Antibody variants against an Eikenella EFTu/EF1A C-terminal domain protein

The target was a translation elongation factor EFTu/EF1A C-terminal domain-containing protein from Eikenella.

Target sequence, possibly one domain of the protein: MFAATVVFFRNRSEDFPVEAFPQRIRSRTHFPAEGYRPHFAPKGSREMLGIVFATFEHTRFDEPLQAGLDYLYPDRVDYSALRPGTEFWIMEGGTAVGEGVIIANGHPSAKQAT

Starting antibody Fv, numbered sequentially along each chain: VH: QVQLQESGPGLVKPSETLSLTCTVSGFSVSNYNWHWVRQAPGKGLEWLGVIDRYEDTYYNTPFTSRLTISVDTSKNQFSLKLSSVTAADTAVYYCARDHLGPFDHWGQGTLVTVSS VL: EIVLTQSPDFQSVTPKEKVTITCRASQSILYDLHWYQQKPDQSPKLLIKHASLLESGIPSRFSGSGSGTDFTLTINSLEAEDAATYYCQQNTNGRSTFGQGTKLEIK

The predicted pose of the binder on its target:
């Protein structure tokens, strides 16, 4: 489990995908549920790293949100590129739907039990 | 490298409109959120508002009736208009880039004096 | 509105001392707390982002900690050039606020 600050894009130019979440995007009440499984692509890298969104506190577009995250394939994929301070794109296929930065490992979220 | 530069008149008469422009170089204005912050002489930083990459605006509550922030993508600029100014609006005005929350780039600031 | 309250407002300090500045948020902002340094007649400069991440080019004597409502900026072994005003800032819910500032002077 690790924590990141993420921003989800509502609409973007062709440099970045503009239709991040087809059903929702103009409403703060429409956001990926827990268990959302995008890829993180570290900026400046071609790696595509499968991630699971474990907890969100709230959903808003174009604002920083804090997320609790897990690795989708912890036993098969090397996630060492995702260290504190690493910036990344949130990818759905070839489309960037957001961006973020890794904050810390072991972040206590509202859903995490110790 | 991102650079921000404020421009506009340094002197504005009371009751008139303060108008400033921030020119952005090194990045497209369409790819980030852009803020205006001011600082009265000897005082702290006061957030004024933001225009996001989709041109939606959010203003600090005391300014909602007087403040307009806009963007001109063809010139890679964003702008501030503050109407009905008084001496209390005398301040250094900064433009800033929002990158994932923090403001990592600031203009040099421009002093605007409201005086008859 | 999220109010950020810094402490102290002012501190006179001796070089090489450890300095601690606190910022308290009126409600939880998780890690969305950033620290800036401002020297006289200069623009603010980002020091610490997301509570604890050191901005590129900032000396390692600066560090940040905290989450939720209570945050700390620490300067380990103060240098004369660190005389400045320090601000905390949050950028949550489409609205940003700054703390009132903490002025550090050199004795």
């Amino acid at each position: 489990m690790f924590a990141a600050t993420v921003v989800f894009f509502r609409n973007r130019s062709e440099d970045f995908p503009v239709e991040a979440f087809p059903q929702r995007i103009r409403s703060r009440t429409h956001f990926p549920a827990e268990g959302y499984r995008p890829h993180f692509a570290p900026k400046g890298s071609r790696e595509m790293l499968g991630i699971v969104f474990a907890t969100f506190e709230h959903t808003r577009f174009d604002e920083p949100l804090q997320a609790g995250l897990d690795y989708l394939y912890p036993d098969r994929v090397d996630y060492s590129a995702l260290r504190p301070g690493t910036e990344f794109w949130i990818m759905e296929g070839g489309t960037a739907v957001g961006e973020g930065v890794i904050i810390a490992n072991g972040h206590p979220s509202a859903k995490q039990a110790t | 490298q991102v650079q921000l530069q404020e421009s506009g008149p340094g002197l504005v008469k009371p009751s008139e409109t303060l108008s400033l422009t921030c020119t952005v170089s090194g990045f497209s204005v369409s790819n980030y959120n852009w803020h205006w912050v001011r600082q009265a002489p000897g005082k702290g930083l006061e957030w004024l508002g933001v225009i996001d990459r989709y041109e939606d605006t959010y203003y600090n509550t005391p300014f909602t009736s007087r403040l307009t922030i806009s963007v001109d993508t063809s010139k890679n600029q964003f702008s501030l208009k503050l109407s009905s100014v008084t001496a209390a609006d005398t301040a250094v005005y900064y433009c800033a880039r929002d990158h994932l929350g923090p403001f990592d780039h600031w203009g040099q600031g421009t002093l605007v004096t409201v005086s008859s | 509105e999220i109010v950020l309250t810094q402490s102290p407002d002012f501190q006179s300090v001796t070089p090489k001392e450890k300095v601690t500045i606190t910022c308290r948020a009126s409600q939880s902002i998780l890690y969305d707390l950033h620290w800036y340094q401002q020297k006289p007649d200069q623009s603010p400069k980002l020091l610490i982002k997301h509570a604890s991440l050191l901005e590129s080019g900032i000396p390692s004597r600066f560090s940040g900690s905290g989450s939720g409502t209570d945050f700390t900026l620490t300067i380990n072994s103060l240098e004369a050039e660190d005389a400045a005003t320090y601000y905390c800032q949050q950028n949550t819910n489409g609205r940003s606020t700054f703390g009132q500032g903490t002025k550090l002077e050199i004795k």

All structures and outcomes described here came from computation, and none was measured experimentally.

The first mutant changed heavy-chain asparagine 33 to threonine in CDR-H1 and light-chain leucine 53 to serine in CDR-L2. It underperformed the starting design in silico by a wide margin. Heavy-chain Asn33 had hydrogen-bonded to the backbone of target Asp62, and light-chain Leu53 had rested against target Pro84. The mutant could not be placed reliably on the target, so its contacts were unknown, and neither substitution could be blamed separately.

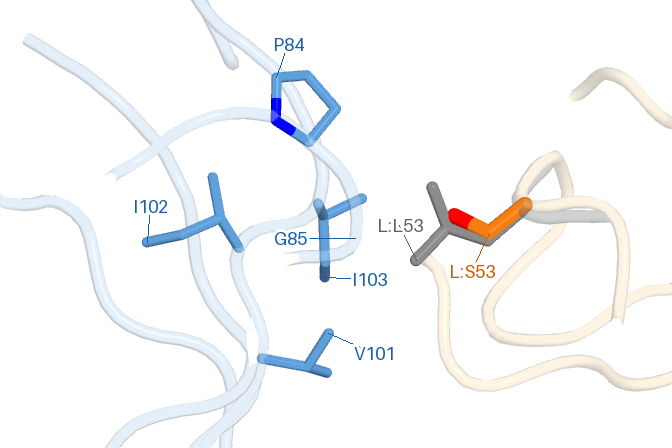
Light-chain leucine 53 to serine, overlaid on the earlier pose near target Pro84, Gly85 and Ile103, with the old side chain gray, the new one orange and target residues blue. The close-ups each come from a single predicted structure, whose polar contacts are dashed; the text follows the consensus of the predictions, so the two can differ.

Heavy-chain glycine 101 to alanine, in CDR-H3, gave higher predicted affinity than the starting design. The glycine had only grazed target Pro64, whereas the alanine packed against it. The added methyl group probably filled a small space beside the nonpolar proline ring, and it may also have made the loop less flexible. This mutant became the best design so far.

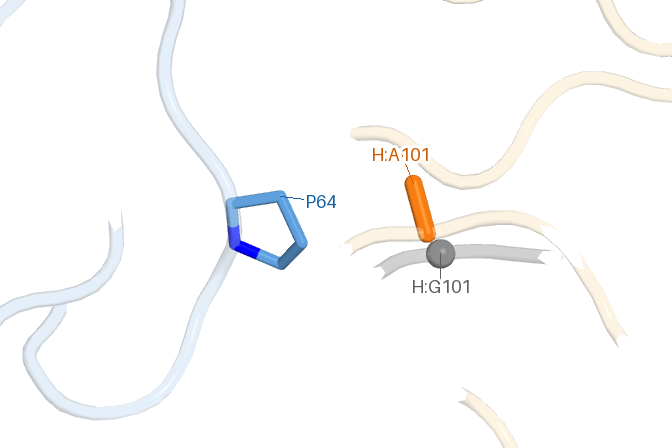
Heavy-chain glycine 101 to alanine beside target Pro64.

On that background, light-chain glycine 94 to phenylalanine, in CDR-L3, left predicted affinity about the same. A backbone hydrogen bond from the glycine to target Glu63 gave way to packing of the phenylalanine against target Glu63 and Pro64. The two kinds of contact seemed to be of similar worth here, and the substitution was not kept at this step.

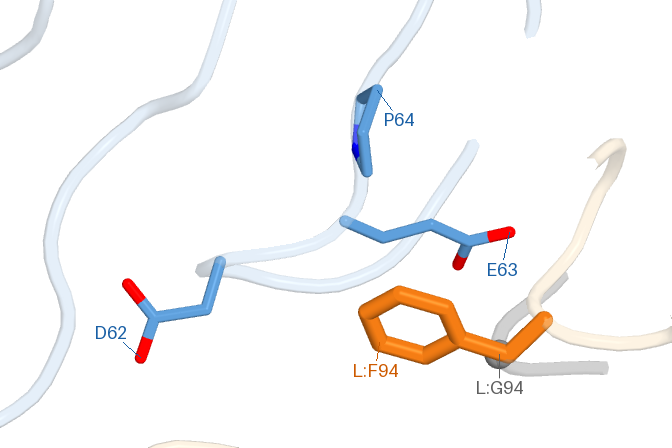
Light-chain glycine 94 to phenylalanine with target Asp62, Glu63 and Pro64.

With light-chain leucine 53 changed to glycine, predicted affinity fell far below that of the best design so far. The leucine had lain against target Pro84, Gly85 and Ile103, and no trustworthy model of the complex emerged without it. Because this substitution stood alone, it suggested that the patch needed a substantial nonpolar side chain, a reading that also fitted the earlier serine mutant.

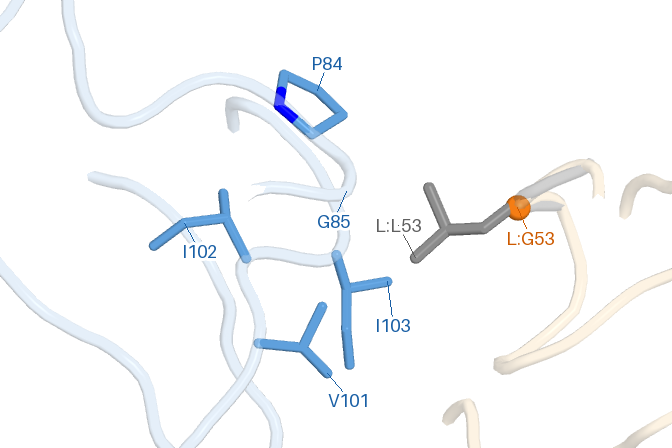
Light-chain leucine 53 to glycine, overlaid on the earlier pose near target Pro84, Gly85 and Ile103.

The next mutant combined light-chain tyrosine 31 to methionine, in CDR-L1, with light-chain glycine 94 to isoleucine. It strongly underperformed the best design so far in silico. The tyrosine had covered target Ala3 and Ile103, and the glycine had made its backbone hydrogen bond to target Glu63. The new complex was too uncertain for its contacts to be read. A flexible methionine may be a poor substitute for a flat ring lying on strands, but the branched isoleucine could equally have strained CDR-L3.

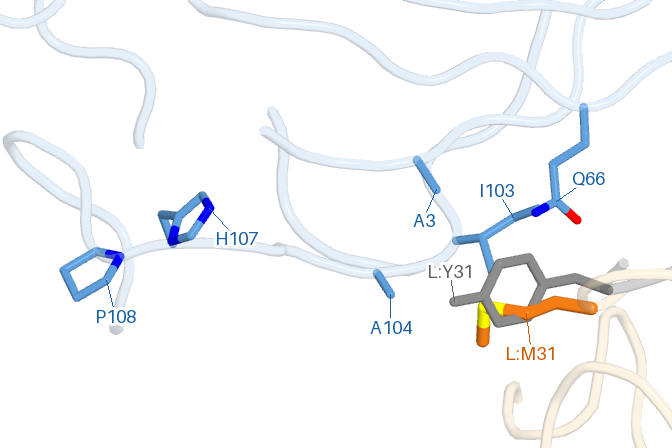
Light-chain tyrosine 31 to methionine near target Ala3, Gln66 and Ile103.

Heavy-chain tyrosine 54 to tryptophan, in CDR-H2, was paired with heavy-chain leucine 100 to histidine, in CDR-H3. Predicted affinity was much lower than for the best design so far. The tyrosine had hydrogen-bonded to the backbone of target Arg10 and touched target Arg10, Asn11, Arg12 and Asp62. The leucine had nestled against target Val7, Glu99, Gly100 and Val101. No dependable pose was obtained for the mutant. A polar histidine on that largely nonpolar patch was one plausible cause, and the bulk of tryptophan was another.

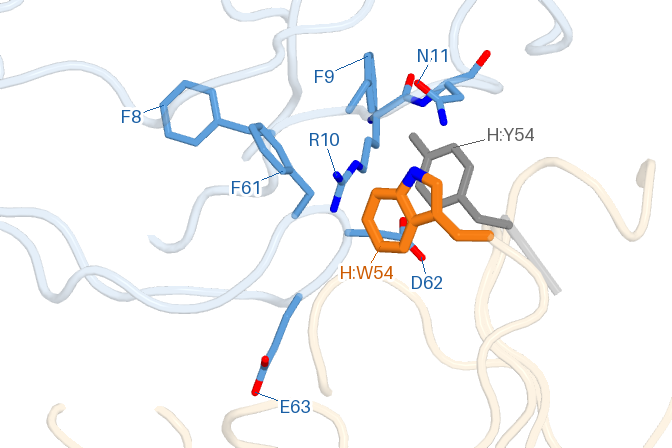
Heavy-chain tyrosine 54 to tryptophan, overlaid on the earlier pose near target Arg10, Asn11 and Asp62.

Changing light-chain asparagine 93 to histidine, in CDR-L3, made no appreciable difference in silico. Both residues hydrogen-bonded to target Glu63 through their backbone. Main-chain contacts can survive a change of side chain if the loop holds its shape, which probably explained the tolerance. The asparagine stayed.

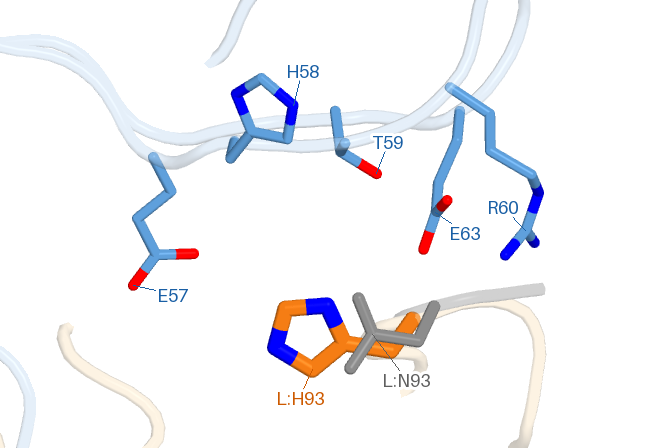
Light-chain asparagine 93 to histidine near target Arg60 and Glu63.

Heavy-chain aspartate 52 to serine, in CDR-H2, was then tested together with light-chain glycine 94 to phenylalanine. This mutant outperformed the best design so far in silico, and both substitutions were carried forward. The phenylalanine again traded a backbone hydrogen bond for packing against target Glu63 and Pro64, while heavy-chain Arg53 gained contact with target Phe9.

Since the phenylalanine alone had been neutral, the serine seemed to matter, by itself or in combination. Direct contacts did not explain why, as heavy-chain position 52 had no steady partner on the target just before or after the change. In the starting model, however, the aspartate had formed a salt bridge with target Arg10 while lying near target Asp62, so relief of repulsion between the two aspartates was a possibility.

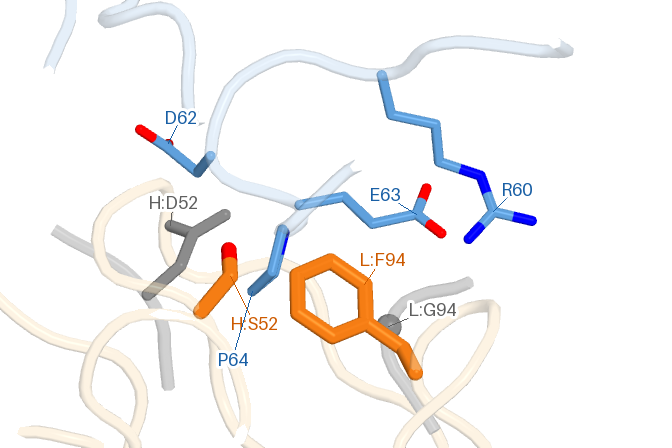
Light-chain glycine 94 to phenylalanine and heavy-chain aspartate 52 to serine, with target Arg60, Asp62, Glu63 and Pro64.

Heavy-chain asparagine 33 to tyrosine lowered predicted affinity relative to this updated design. The tyrosine kept the hydrogen bond to the backbone of target Asp62, added one to its side chain and packed against it. Light-chain Asn93 also gained a hydrogen bond to target Arg60. However, heavy-chain Arg53 lost its contact with target Phe9 and its salt bridge to target Glu99, and heavy-chain Leu100 lost touch with that same glutamate. Making room for the ring may have cost more nearby than it earned locally.

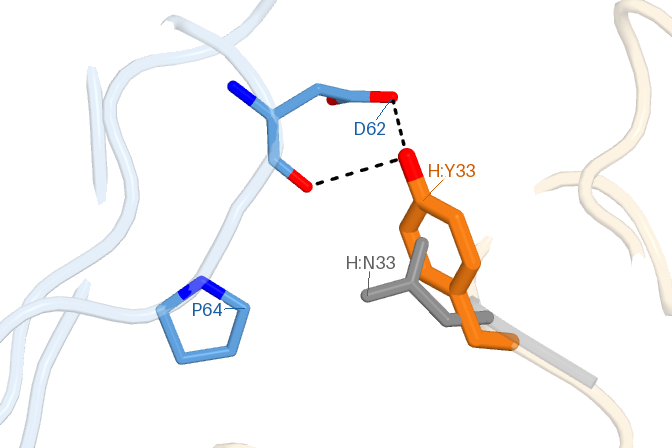
Heavy-chain asparagine 33 to tyrosine beside target Asp62 and Pro64.

A mutant with heavy-chain asparagine 33 to valine and light-chain isoleucine 29 to leucine, in CDR-L1, roughly matched the best design so far in silico and was set aside. The valine packed against target Asp62 instead of hydrogen-bonding to it, and the leucine preserved a backbone hydrogen bond to target Gln66. Heavy-chain Ser52 and Arg53 made new contacts with target Asp62, and light-chain Phe94 reached target Arg60. These additions may have offset the missing bond.

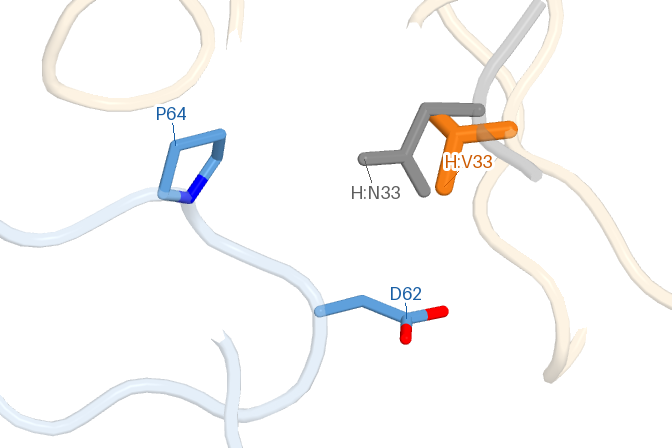
Heavy-chain asparagine 33 to valine beside target Asp62 and Pro64.

When heavy-chain leucine 100 to isoleucine was combined with light-chain isoleucine 29 to tyrosine, predicted affinity dropped sharply. The new isoleucine still met target Glu99, Gly100 and Val101, but touched target Thr5 in place of Val7. The tyrosine kept the backbone bond to target Gln66, and light-chain Asp32 gained a hydrogen bond to target Thr5. Meanwhile, light-chain Leu30 came away from target Gln66, and light-chain Tyr31 from target Ile103. Altered branching in CDR-H3, a displaced CDR-L1, or both could have been responsible.

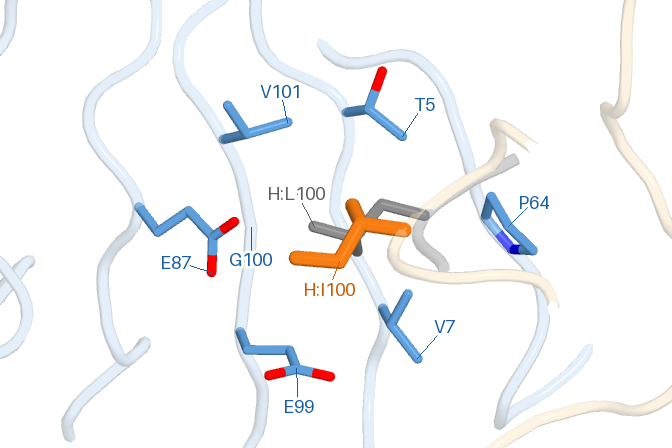
Heavy-chain leucine 100 to isoleucine among target Thr5, Val7, Glu99, Gly100 and Val101.

Heavy-chain aspartate 98 to arginine, in CDR-H3, performed on a par with the best design so far in silico and was not retained. Either residue only brushed target Pro64. The light chain picked up contacts with target Glu57, Arg60 and Glu63, while heavy-chain Arg53 lost target Phe9 and Glu99 and heavy-chain Ala101 lost target Pro64. The charge reversal apparently redistributed contacts between the chains without net benefit.

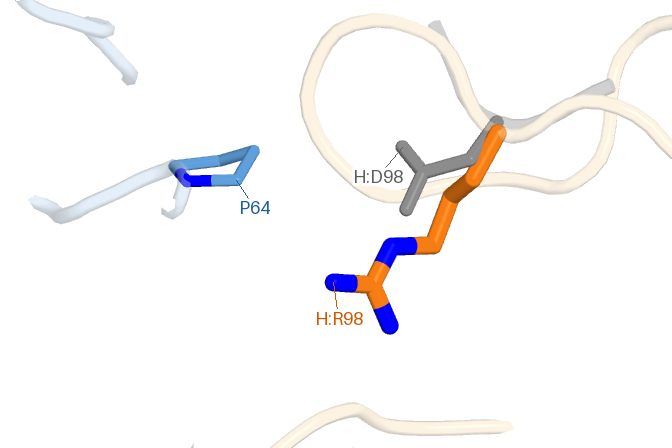
Heavy-chain aspartate 98 to arginine near target Pro64.

With heavy-chain asparagine 33 changed to arginine, predicted affinity was higher, and this mutant became the best design so far. The arginine retained the hydrogen bond to the backbone of target Asp62, formed a salt bridge with its side chain, and packed against both it and target Pro64. Heavy-chain Arg53 added a backbone hydrogen bond to target Asp62, heavy-chain Tyr54 reached target Phe61, and light-chain Phe94 met target Arg60. A flexible, positive side chain probably suited this acidic loop because it could pair with the aspartate without the disturbance seen with the rigid tyrosine.

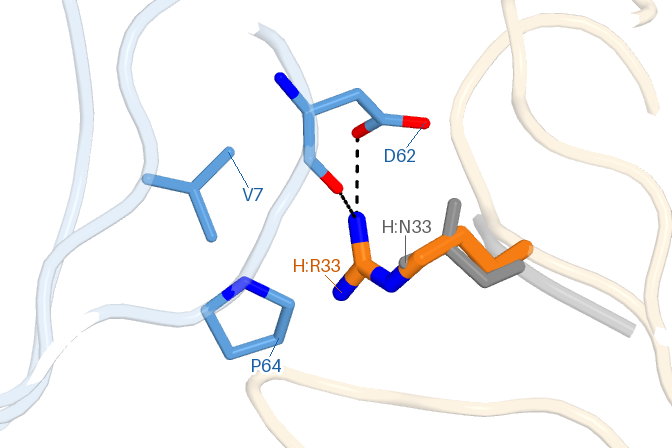
Heavy-chain asparagine 33 to arginine with target Val7, Asp62 and Pro64.

Heavy-chain histidine 99 to tryptophan, in CDR-H3, came together with light-chain asparagine 93 to glutamate. The pair greatly underperformed the best design so far in silico. Like the histidine, the tryptophan hydrogen-bonded to target Glu87, but its packing moved from that residue to target Glu99. The new glutamate lost the asparagine's backbone bonds to target Arg60 and Glu63 and scarcely reached the former. Heavy-chain Arg33 stopped packing against target Asp62, and heavy-chain Arg53 left target Phe9 and Glu99 to lie against the like-charged target Arg12. Either the larger ring or an added negative charge near target Glu63 might have driven this rearrangement.

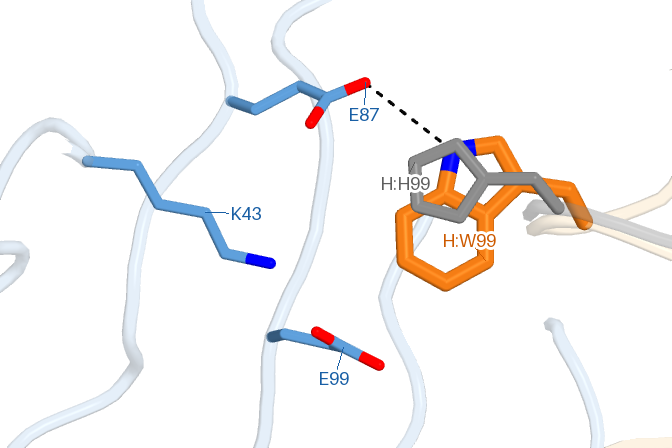
Heavy-chain histidine 99 to tryptophan near target Lys43, Glu87 and Glu99.

Heavy-chain histidine 99 to alanine, tested alone, gave lower predicted affinity than the best design so far. The histidine's hydrogen bond and packing with target Glu87 disappeared, and the alanine found no lasting contact. This suggested that a side chain able to reach and hydrogen-bond to the glutamate contributed to the interface.

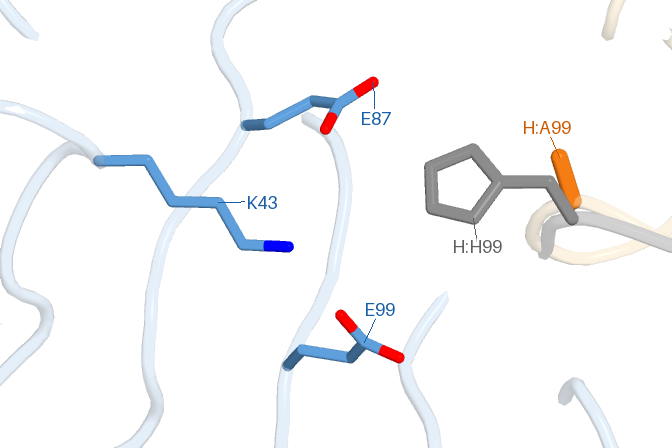
Heavy-chain histidine 99 to alanine near target Lys43, Glu87 and Glu99.

After light-chain serine 28 was changed to asparagine, in CDR-L1, predicted affinity was essentially unchanged. Neither residue engaged the target consistently, so exchanging one small polar group for another presumably had little to act on. The serine remained.

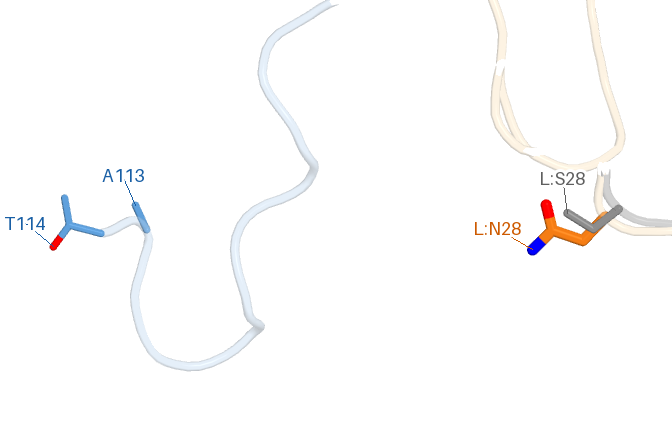
Light-chain serine 28 to asparagine with target Ala113 and Thr114.

Light-chain tyrosine 31 to phenylalanine came out about level with the best design so far in silico and was not adopted. The phenylalanine kept the packing against target Ala3 and Ile103 and the backbone hydrogen bond to target Gln66, but lost contact with target Ala104 and Pro108. The ring therefore seemed to do most of the work, with the hydroxyl and the outer contacts adding little.

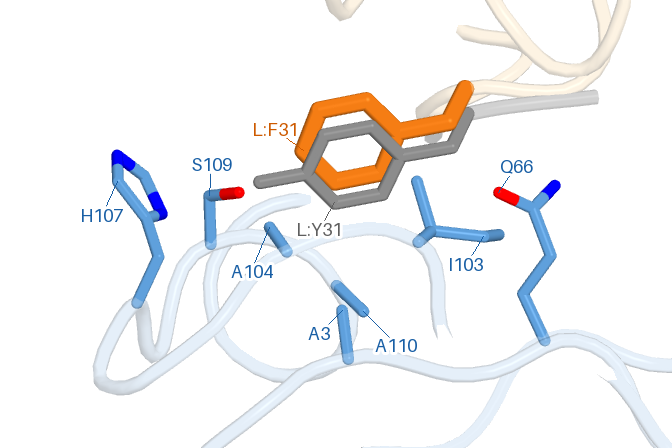
Light-chain tyrosine 31 to phenylalanine near target Ala3, Gln66, Ile103 and Ala104.

Heavy-chain tyrosine 54 to asparagine had little effect on predicted affinity, and the tyrosine was kept. The asparagine still lay against target Arg10, but lacked the hydrogen bond to its backbone and the contacts with target Phe61 and Asp62. The contacts did not explain why these losses cost so little.

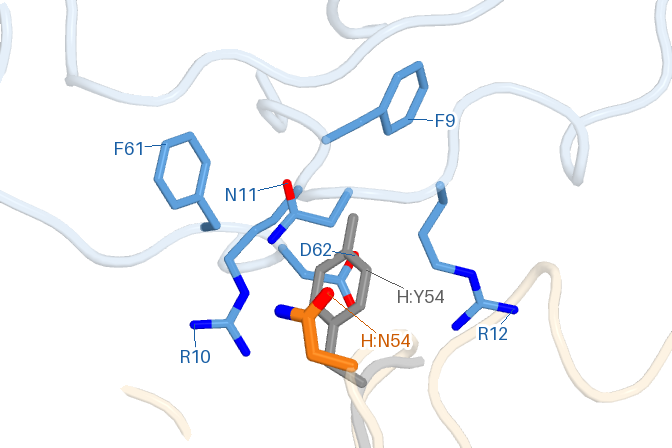
Heavy-chain tyrosine 54 to asparagine near target Arg10, Phe61 and Asp62.

The best design overall carried heavy-chain asparagine 33 to arginine, aspartate 52 to serine and glycine 101 to alanine, together with light-chain glycine 94 to phenylalanine. It far outperformed the starting design in silico, and its interface was modelled with confidence.

Final sequence: VH: QVQLQESGPGLVKPSETLSLTCTVSGFSVSNYRWHWVRQAPGKGLEWLGVISRYEDTYYNTPFTSRLTISVDTSKNQFSLKLSSVTAADTAVYYCARDHLAPFDHWGQGTLVTVSS VL: EIVLTQSPDFQSVTPKEKVTITCRASQSILYDLHWYQQKPDQSPKLLIKHASLLESGIPSRFSGSGSGTDFTLTINSLEAEDAATYYCQQNTNFRSTFGQGTKLEIK

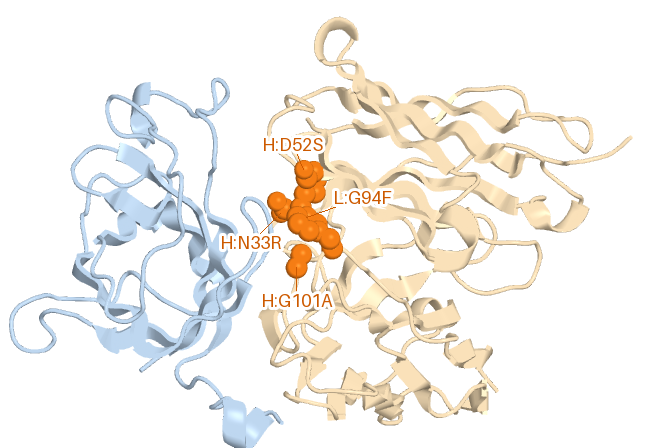
The whole final complex, with the target pale blue, the binder pale orange and the side chains that differ from the start as orange spheres.

At the target loop containing Asp62 and Pro64, the predictions favored positive charge and close packing. Arginine did best at heavy-chain position 33, where tyrosine was unfavorable and valine was tolerated in a double mutant. Alanine was preferred to glycine at heavy-chain position 101. Serine was preferred to aspartate at heavy-chain position 52, at least alongside light-chain Phe94. Heavy-chain Arg53 bridged target Asp62 and Glu99, although it was never itself varied.

On the target's strands and around its Pro84, the predictions favored a nonpolar leucine at light-chain position 53, a hydrogen-bonding histidine at heavy-chain position 99, and either tyrosine or phenylalanine at light-chain position 31. Leucine also looked the safest choice at heavy-chain position 100, against target Val7 and Val101. There was more freedom at light-chain position 28 and heavy-chain position 98, and room for histidine at light-chain position 93 or asparagine at heavy-chain position 54.

The clearest predicted penalties for removing a side chain came at light-chain Leu53 and heavy-chain His99. Double mutants gave less certain grounds for avoiding histidine or isoleucine at heavy-chain position 100, tryptophan at heavy-chain positions 54 and 99, and light-chain Tyr29, Met31 or Glu93. Overall, the predictions favored a binder that complemented the target's acidic loop while keeping its nonpolar packing on the neighboring strands intact.